Q: The target is an LLM class flavin-dependent oxidoreductase from Actinomycetes.

Target sequence: MPPREGIERLEETVTILKRMWTEKEFDFEGRYYTLKGNRNEPKPVQPSGPPLLIGGWGNRTLRLVAEHADIWNIPGPPHNQIDYITERSRVLDEHCAAIGRDPSEISRSVQVVISYDTIEATRRQVLELVHAGLDHIVLSLPRGYPQGVAQWLTDEIIKPVRAELPDA

Starting minibinder: DADGLSFYVTLDDPDDGEPVPFYRLDDATASATKVASPAQRVRTDDGDEVFLSVKTPDPSARLS

Modelled complex:
Amino acid sequence: MPPREGIERLEETVTILKRMWTEKEFDFEGRYYTLKGNRNEPKPVQPSGPPLLIGGWGNRTLRLVAEHADIWNIPGPPHNQIDYITERSRVLDEHCAAIGRDPSEISRSVQVVISYDTIEATRRQVLELVHAGLDHIVLSLPRGYPQGVAQWLTDEIIKPVRAELPDA
Amino acid sequence: DADGLSFYVTLDDPDDGEPVPFYRLDDATASATKVASPAQRVRTDDGDEVFLSVKTPDPSARLS
Repeated sequence: MPPREGIERLEETVTILKRMWTEKEFDFEGRYYTLKGNRNEPKPVQPSGPPLLIGGWGNRTLRLVAEHADIWNIPGPPHNQIDYITERSRVLDEHCAAIGRDPSEISRSVQVVISYDTIEATRRQVLELVHAGLDHIVLSLPRGYPQGVAQWLTDEIIKPVRAELPDA
Repeated sequence: DADGLSFYVTLDDPDDGEPVPFYRLDDATASATKVASPAQRVRTDDGDEVFLSVKTPDPSARLS
């Protein structure tokens, strides 16, 4: 799929989803998708629909995040280094300003890839990100994750990281 | 959560065209429950891989 077409399709998908959450029935005729008499029930409890997450780092991605997202997911390595996140956040803030959106409406989420052999290094990276102000942490699991991984992540990363916070 | 910090889990290398699974990790119960619905992935001309996900919880779907 050509990259320009992919982004345009994604924008139509976002538009359709938001209308499905708020409108009883609607027609949609876009460049790529056509819906006639579309209905979606039950409606979300939240007035604007469920939270929408858009992940990526590029300039076009950050425009979509500013326009549509509740959560910006920062990809894993190499894009999750603090200096890079800071620079990309400035670009996102600029897009928000251009459309009059308060950038604090967007949660800043970051992916960290789990290292099963060196979990202590992963824990340290998470702590650094939390100290830099990231409050939505996504732990990416490489293939081969062990059974009971939720407990393992809790014990090895989450509880130790929370214990390091000043007002826990 | 109480300290404003929340944790999620995803798979690092999903198959092409597959939904990107996201799970909310509740460290009080040490459980991870699916919270994502269909993801769309596209590549941009500047080399980014953009994905879209919607949080629609499915408490019956758990990551073991």

All structures and shifts in binding here are computed predictions, unconfirmed by measurement.

The first mutant is p.Ser31Asn + p.Asp46Arg + p.Phe51Leu. Binder Ser31 and Asp46 only graze the target, while Phe51, in strand 4, rests against target Leu53, Gly55 and Asn73. What happens?

A: It ranks worse than the starting design. Arg46 reaches target Trp57 and Asn31 makes no lasting contact. Leu51 loses the packing and a backbone hydrogen bond to target Gly55, suggesting that this site suits a broad ring.

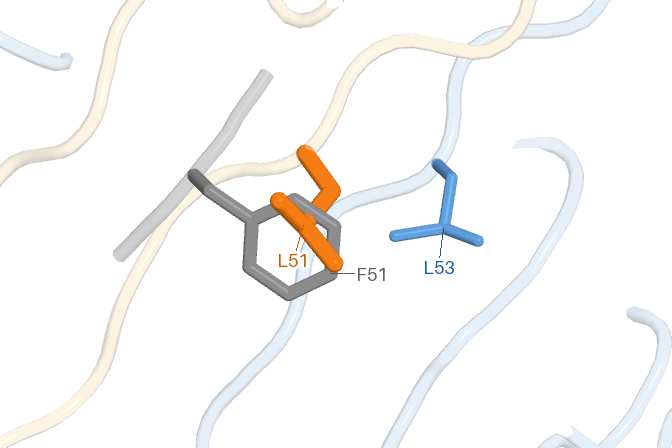
The p.Phe51Leu change beside target Leu53, with the old binder overlaid on the new pose, the old side chain gray, the new orange and target residues blue. Each close-up shows one of several predicted models, with close polar atoms joined by dashes; the text follows the consensus of the predictions, so the two can differ.

Q: What about p.Asp3Glu + p.Leu11Ser + p.Asp15Asn? The binder's loop aspartates form salt bridges with target Arg162 and Arg143 respectively, and Leu11 contacts target Leu141 and Tyr145.

A: Predicted affinity decreases. Both bridges disappear, Ser11 keeps only target Tyr145, and binder Asp12 loses its backbone bond to target Leu141. The losses may add up, with no clear single cause.

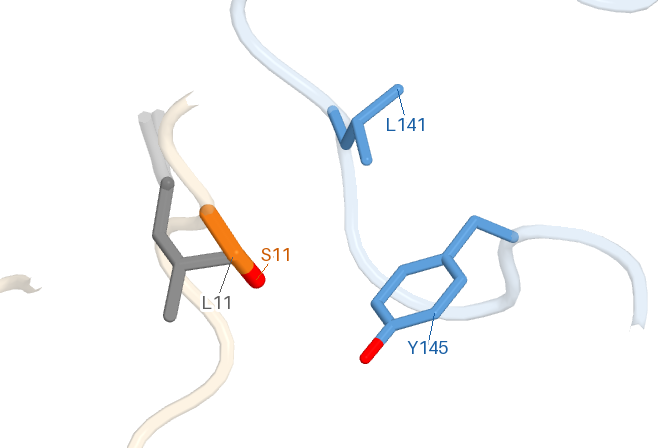
The p.Leu11Ser change with target Leu141 and Tyr145.

Q: And p.Asp3Glu + p.Phe7His + p.Lys55His? Besides binder Asp3, this alters Phe7, set among target Val126, Ile137, Leu139 and Ile158, and Lys55, against target Pro51 and Ile71.

A: This is predicted to be deleterious. His55 preserves its contacts, but Glu3 again lacks the bridge and His7 retains only target Ile137 and Ile158. A smaller, polar ring probably fills this hydrophobic pocket poorly.

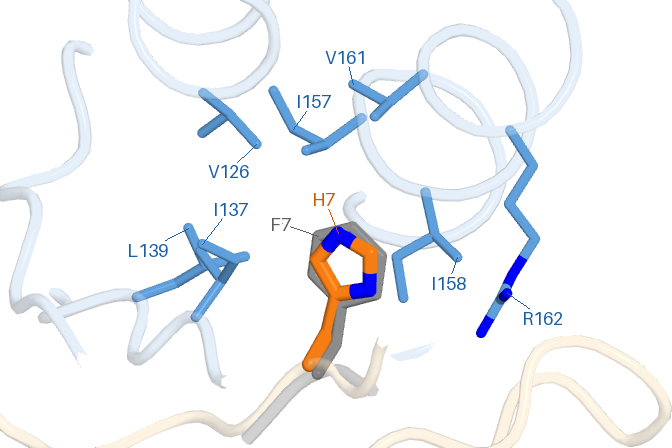
The p.Phe7His change among target Val126, Ile137, Leu139 and Ile158.

Q: How does p.Leu5His + p.Ala30Tyr + p.Val54Pro fare? Binder Leu5 lies against target Val130 and Asp135, Ala30 against target Gln151 and Thr154, and Val54 against target Trp21 and Pro50.

A: It ranks far worse, and no reliable bound arrangement emerges. Histidine adds polarity, tyrosine adds bulk and proline can disrupt a strand, so any could contribute.

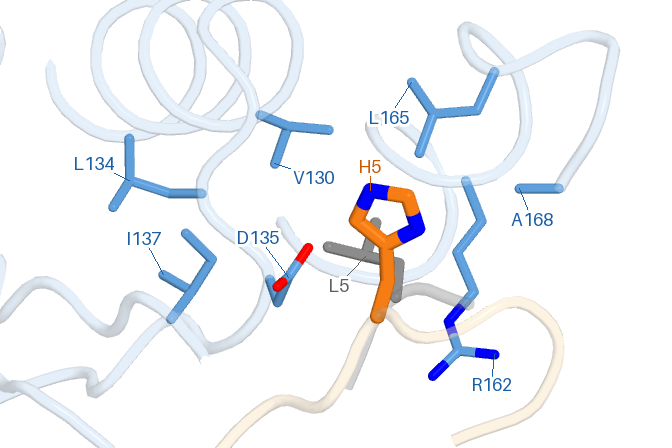
The p.Leu5His change near target Val130, Asp135 and Arg162.

Q: Next is p.Asp48Asn + p.Leu52Met + p.Lys55Glu, all in binder strand 4. Asp48 hydrogen-bonds to target Trp57, Gly58 and Thr61, Leu52 meets target Leu10, Val14 and Leu52, and Lys55 touches target Pro51 and Ile71.

A: The mutant is predicted to be neutral, so the starting design remains the current lead. Asn48 keeps only the hydrogen bond to target Thr61, Met52 loses target Val14, and Glu55 retains just its backbone bond. The thinner contacts do not explain the unchanged rank.

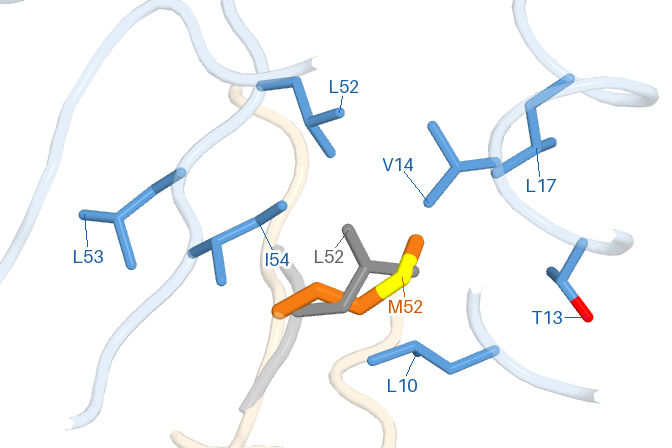
The p.Leu52Met change with target Leu10, Val14 and Leu52.

Q: What of p.Asp13His + p.Asp45Val + p.Val50Glu? Binder Asp13 bonds through its backbone to target Arg143, Asp45 touches target Pro3, and Val50 sits against target Ile7 and Thr61.

A: These changes are expected to reduce affinity. His13 leans on target Arg143 without that bond, and Val45 scarcely reaches the target. Glu50 trades packing for a hydrogen bond to target Thr61, perhaps a poor exchange when it puts charge in a partly nonpolar site.

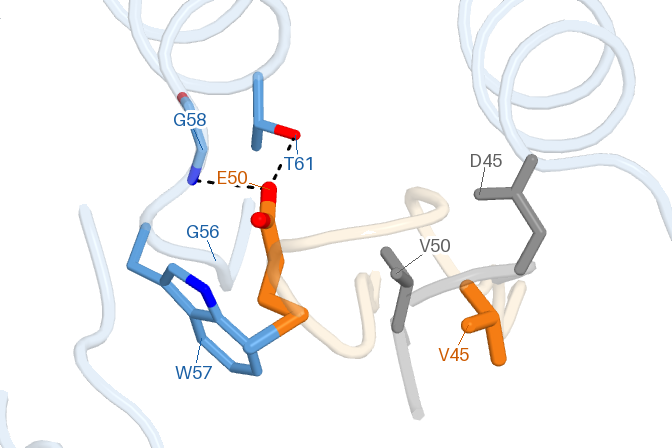
The p.Val50Glu + p.Asp45Val changes, with the old binder overlaid on the new pose and target Gly56, Trp57, Gly58 and Thr61 drawn.

Q: And p.Leu5His + p.Thr44Lys + p.Phe51Tyr? Binder Leu5 contacts target Val130, Thr44 meets target Ile7, and Phe51 lies over target Gly55.

A: Predicted affinity decreases sharply, with no dependable model of the complex. Both mutants carrying His5 behave this way, which casts suspicion on it without isolating it.

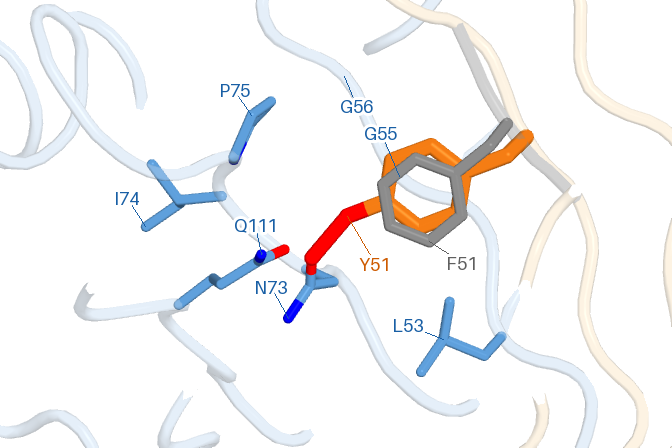
The p.Phe51Tyr change near target Gly55, Asn73 and Gln111.

Q: Now consider p.Gly4Arg + p.Asp12Ala + p.Asp27Glu, all in binder loops. Gly4 brushes target Asp135, Asp12 contacts target Val113, Ser140 and Pro142, and Asp27 pairs with target Arg162.

A: The combination is predicted to be beneficial and becomes the current lead. Arg4 forms a salt bridge with target Asp135, Ala12 keeps target Ser140 and Pro142, and Glu27 preserves its bridge. Binder Glu18 also pairs with target Arg143, while Asp3 loses its bridge. Better charge matching, or removing a carboxylate from nonpolar surroundings at binder position 12, could be responsible.

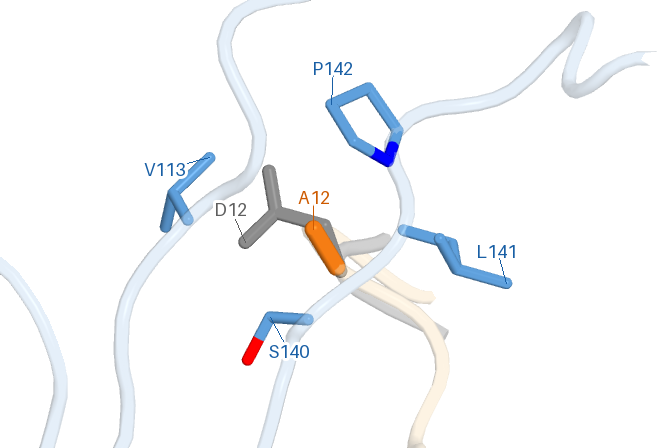
The p.Asp12Ala change with target Val113, Ser140, Leu141 and Pro142.

Q: On that design, what does p.Leu5Trp + p.Glu18Gly + p.Thr44Trp do? Binder Leu5 touches target Val130, Asp135 and Arg162, Glu18 has its new bridge, and Thr44 now only skims target Pro3 and Ile7.

A: It ranks worse. Trp5 reaches target Leu165, and Trp44 adds packing and a hydrogen bond to target Thr61. However, the bridges from binder positions 4 and 18 vanish, and Phe7 loses target Val126. The added bulk may unsettle neighboring contacts.

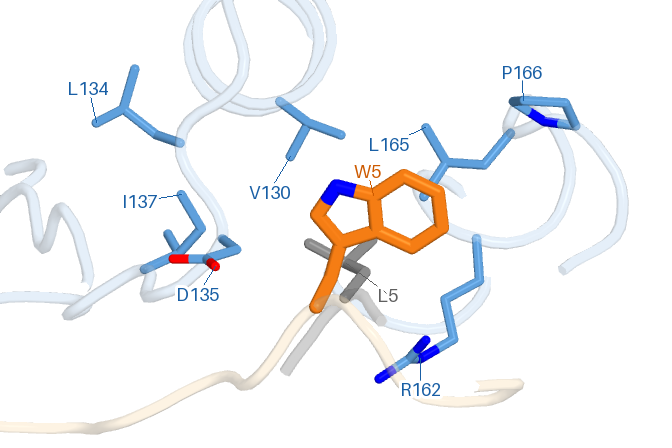
The p.Leu5Trp change near target Val130, Asp135, Arg162 and Leu165.

Q: How about p.Leu25Ile + p.Gln40Glu + p.Phe51Tyr? Binder Leu25, in strand 2, meets target Leu153 and Ile158, Gln40 lightly touches target Leu10 and Thr13, and Phe51 adjoins target Asn73.

A: Predicted affinity is essentially unchanged, so the current lead stays. Ile25 keeps the packing, Glu40 pairs with target Arg9, and Tyr51 hydrogen-bonds to target Asn73 and Gln111. Losses elsewhere, including the binder's Glu18 bridge, may offset these gains.

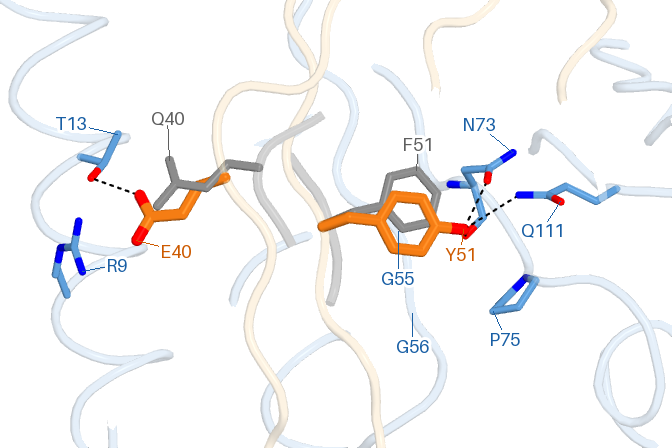
The p.Phe51Tyr + p.Gln40Glu changes with target Arg9, Thr13, Asn73 and Gln111.

Q: What follows from p.Tyr8Arg + p.Leu11Gln + p.Asp46Phe? Binder Tyr8, in strand 1, covers target Val138, Leu11 touches target Tyr145, and Asp46 skirts target Trp57.

A: The mutant is predicted to be strongly deleterious, and the binder shifts position. Arg8 keeps its backbone bonds and packing, Gln11 hardly engages, and Phe46 finds no stable partner. Binder Phe7 and Leu25 each lose a hydrophobic contact. Charge beside target Val138 may be unfavorable, though the contacts leave the cause open.

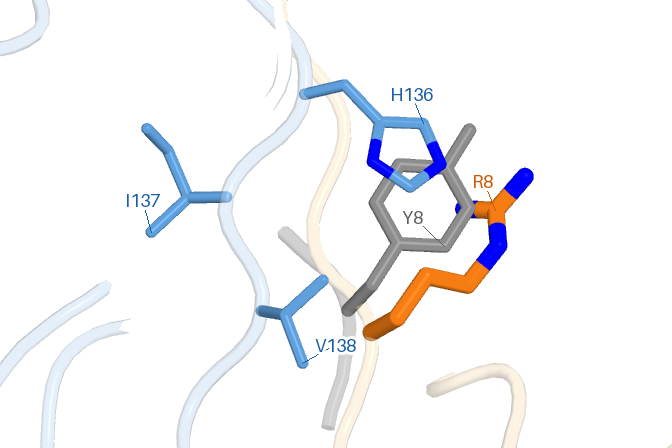
The p.Tyr8Arg change beside target His136, Ile137 and Val138.

Q: And p.Arg4Gly + p.Leu11Pro + p.Lys55Phe? Binder Arg4 pairs with target Asp135, Leu11 meets target Tyr145, and Lys55 lies on target Pro51 and Ile71.

A: It ranks about level with the current lead and is not kept. Gly4 gives up the bridge and Pro11 loses target Tyr145, so neither contact looks essential. Phe55 adds nonpolar packing with target Leu53, which may compensate.

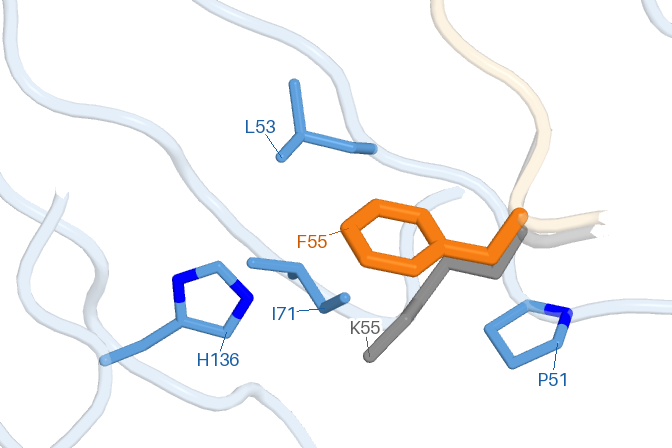
The p.Lys55Phe change with target Pro51, Leu53 and Ile71.

Q: What about p.Phe7Thr + p.Glu27Pro + p.Asp46Leu? Binder Phe7 fills its pocket, Glu27 contacts target Ile158 and Arg162, and Asp46 is marginal.

A: This is expected to reduce affinity greatly. Leu46 gains target Trp57 and Gly58, but Thr7 and Pro27 each retain only target Ile158, and binder Leu5 loses target Val130. A largely emptied pocket and a missing salt bridge are plausible causes.

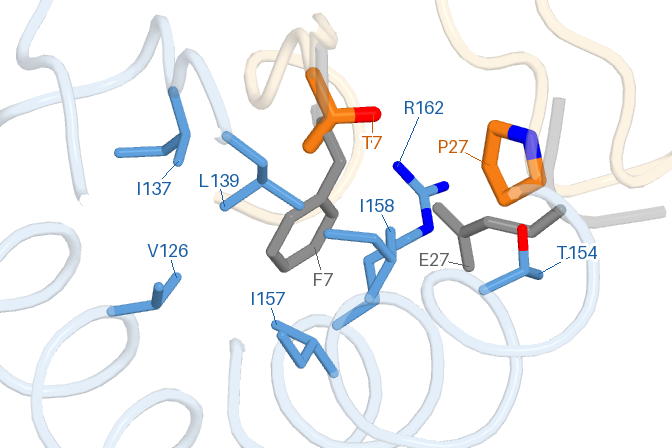
The p.Phe7Thr + p.Glu27Pro changes with target Val126, Ile137, Leu139, Ile158 and Arg162.

Q: How does p.Ala30Gly + p.Asp48Glu + p.Ser60Asp do? Binder Ala30, in strand 3, touches target Gln151, Asp48 bonds to target Trp57, Gly58 and Thr61, and Ser60 has no lasting contact.

A: Predicted affinity increases, making this the current lead. Gly30 forms a backbone hydrogen bond with target Gln151, perhaps because losing the methyl allows a closer approach. Glu48 keeps most of its bonds, Asp60 stays unengaged, and binder Gln40 bonds to target Thr13 and Tyr33. The credit cannot be divided among the changes.

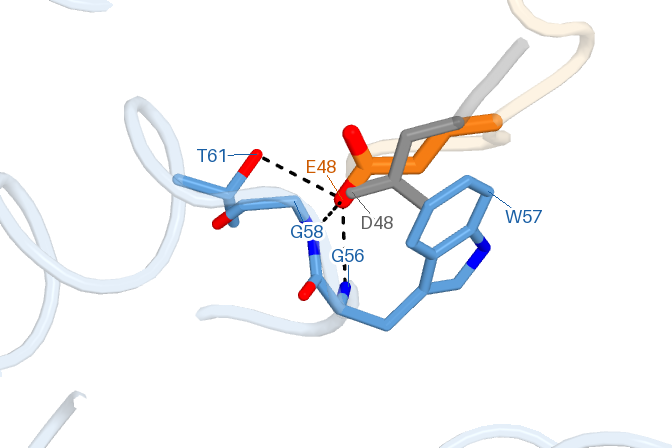
The p.Asp48Glu change with target Gly56, Trp57, Gly58 and Thr61.

Q: Next comes p.Pro14Val + p.Val50Ala + p.Lys55Pro. Binder Pro14 grazes target Arg143, Val50 contacts target Ile7 and Thr61, and Lys55 has a backbone bond to target Pro51.

A: The effect is predicted to be neutral, and the current lead stands. Val14 makes no stable contact, Ala50 keeps only faint ones, and Pro55 loses the bond but rests on target Pro50 and Pro51. This end of the binder strand seems tolerant.

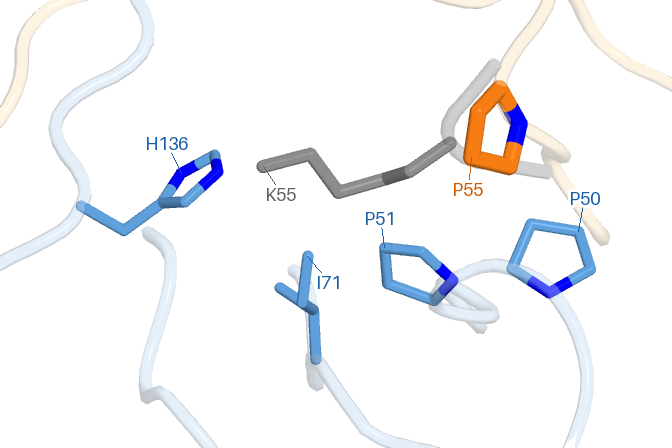
The p.Lys55Pro change near target Pro50, Pro51 and Ile71.

Q: And p.Ser6Glu + p.Phe51Tyr + p.Lys55Phe? Binder Ser6 makes backbone bonds to target Asp135 and Ile137, Phe51 meets target Leu53, Gly55 and Asn73, and Lys55 touches target Pro51 and Ile71.

A: It ranks better and takes over as the current lead. Glu6 keeps the backbone bonds, Tyr51 adds hydrogen bonds to target Asn73 and Gln111, and Phe55 gains target Leu53. Both aromatic changes appear in earlier neutral mutants, so any benefit may depend on the accompanying changes.

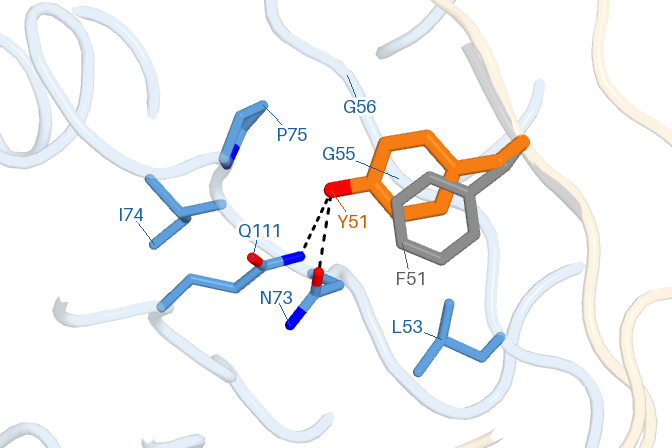
The p.Phe51Tyr change with target Leu53, Gly55, Asn73 and Gln111.

Q: What does p.Glu48Arg + p.Ser53Ile + p.Phe55Trp do? Binder Glu48 bonds to target Trp57, Gly58 and Thr61, while Ser53 and Phe55 both touch target Leu53.

A: Predicted affinity decreases. Ile53 preserves its contacts, Trp55 loses target Leu53, and Arg48 keeps only packing with target Trp57. Arginine's side chain cannot accept hydrogen bonds, which probably makes it a poor match there.

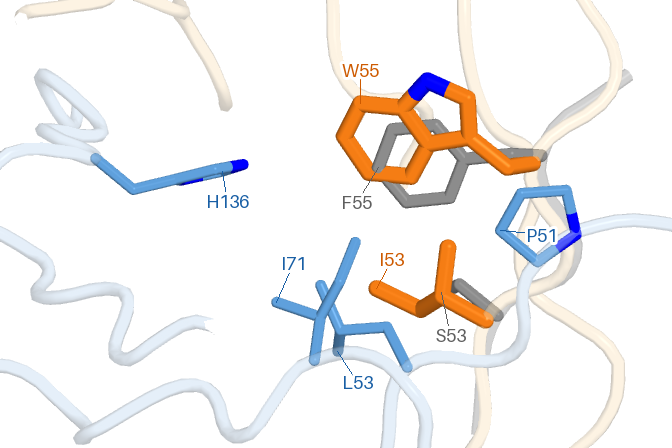
The p.Phe55Trp + p.Ser53Ile changes with target Pro51, Leu53 and Ile71.

Q: What about p.Gly30Asp + p.Arg43Thr + p.Tyr51Phe? Binder Gly30 bonds to target Gln151, Arg43 has no lasting contact, and Tyr51 bonds to target Asn73 and Gln111.

A: These changes are predicted to be deleterious. Asp30 swaps its backbone bond for packing, Thr43 remains unengaged, and Phe51 lacks the hydroxyl's bonds. This undoes two earlier gains, and either loss could matter.

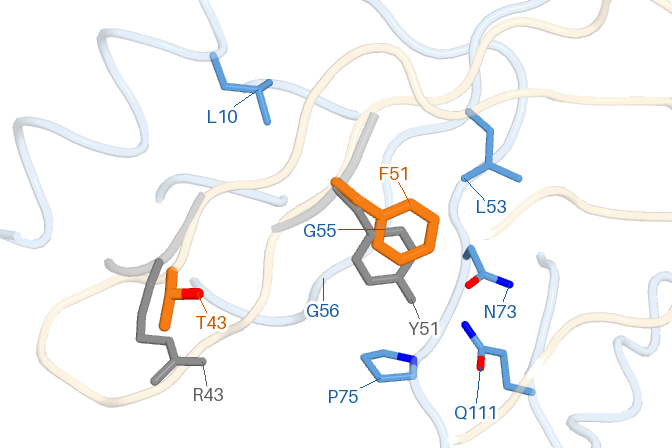
The p.Tyr51Phe + p.Arg43Thr changes with target Leu10, Gly55, Asn73 and Gln111.

Q: Which design ranks best overall?

A: The current lead, which carries p.Gly4Arg + p.Ser6Glu + p.Asp12Ala + p.Asp27Glu + p.Ala30Gly + p.Asp48Glu + p.Phe51Tyr + p.Lys55Phe + p.Ser60Asp. It ranks far better than the start, with a confidently predicted interface.

Final sequence: DADRLEFYVTLADPDDGEPVPFYRLDEATGSATKVASPAQRVRTDDGEEVYLSVFTPDPDARLS

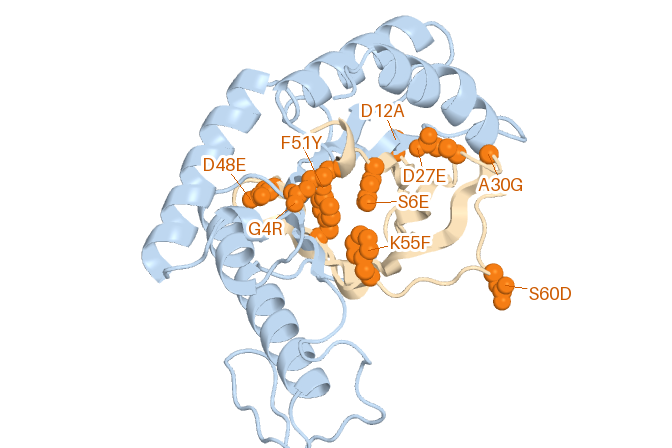
The whole final complex, with the target pale blue, the binder pale orange and side chains that differ from the start as orange spheres.

Q: What does this target want from a binder?

A: The predictions favor two binder strands pairing backbone to backbone with the target, strand 1 along target Asp135 to Leu141 and strand 4 along target Pro51 to Gly55. Binder Leu5, Phe7, Tyr8 and Leu25 supply hydrophobic packing, with Phe7 in the pocket around target Ile137 and Ile158.

On strand 4, they favor tyrosine at binder position 51, combining a ring with hydrogen bonds, and an acceptor such as glutamate at 48. Phenylalanine suits 55, though that position tolerates variety. Small residues are favored at binder positions 12 and 30, along with acidic residues facing target Arg143 and Arg162.

The predictions argue against histidine or tryptophan at binder position 5, smaller polar residues at 7, arginine at 8 or 48, glutamate at 50 and leucine at 51. Every mutant combines several changes, so these preferences remain inferences.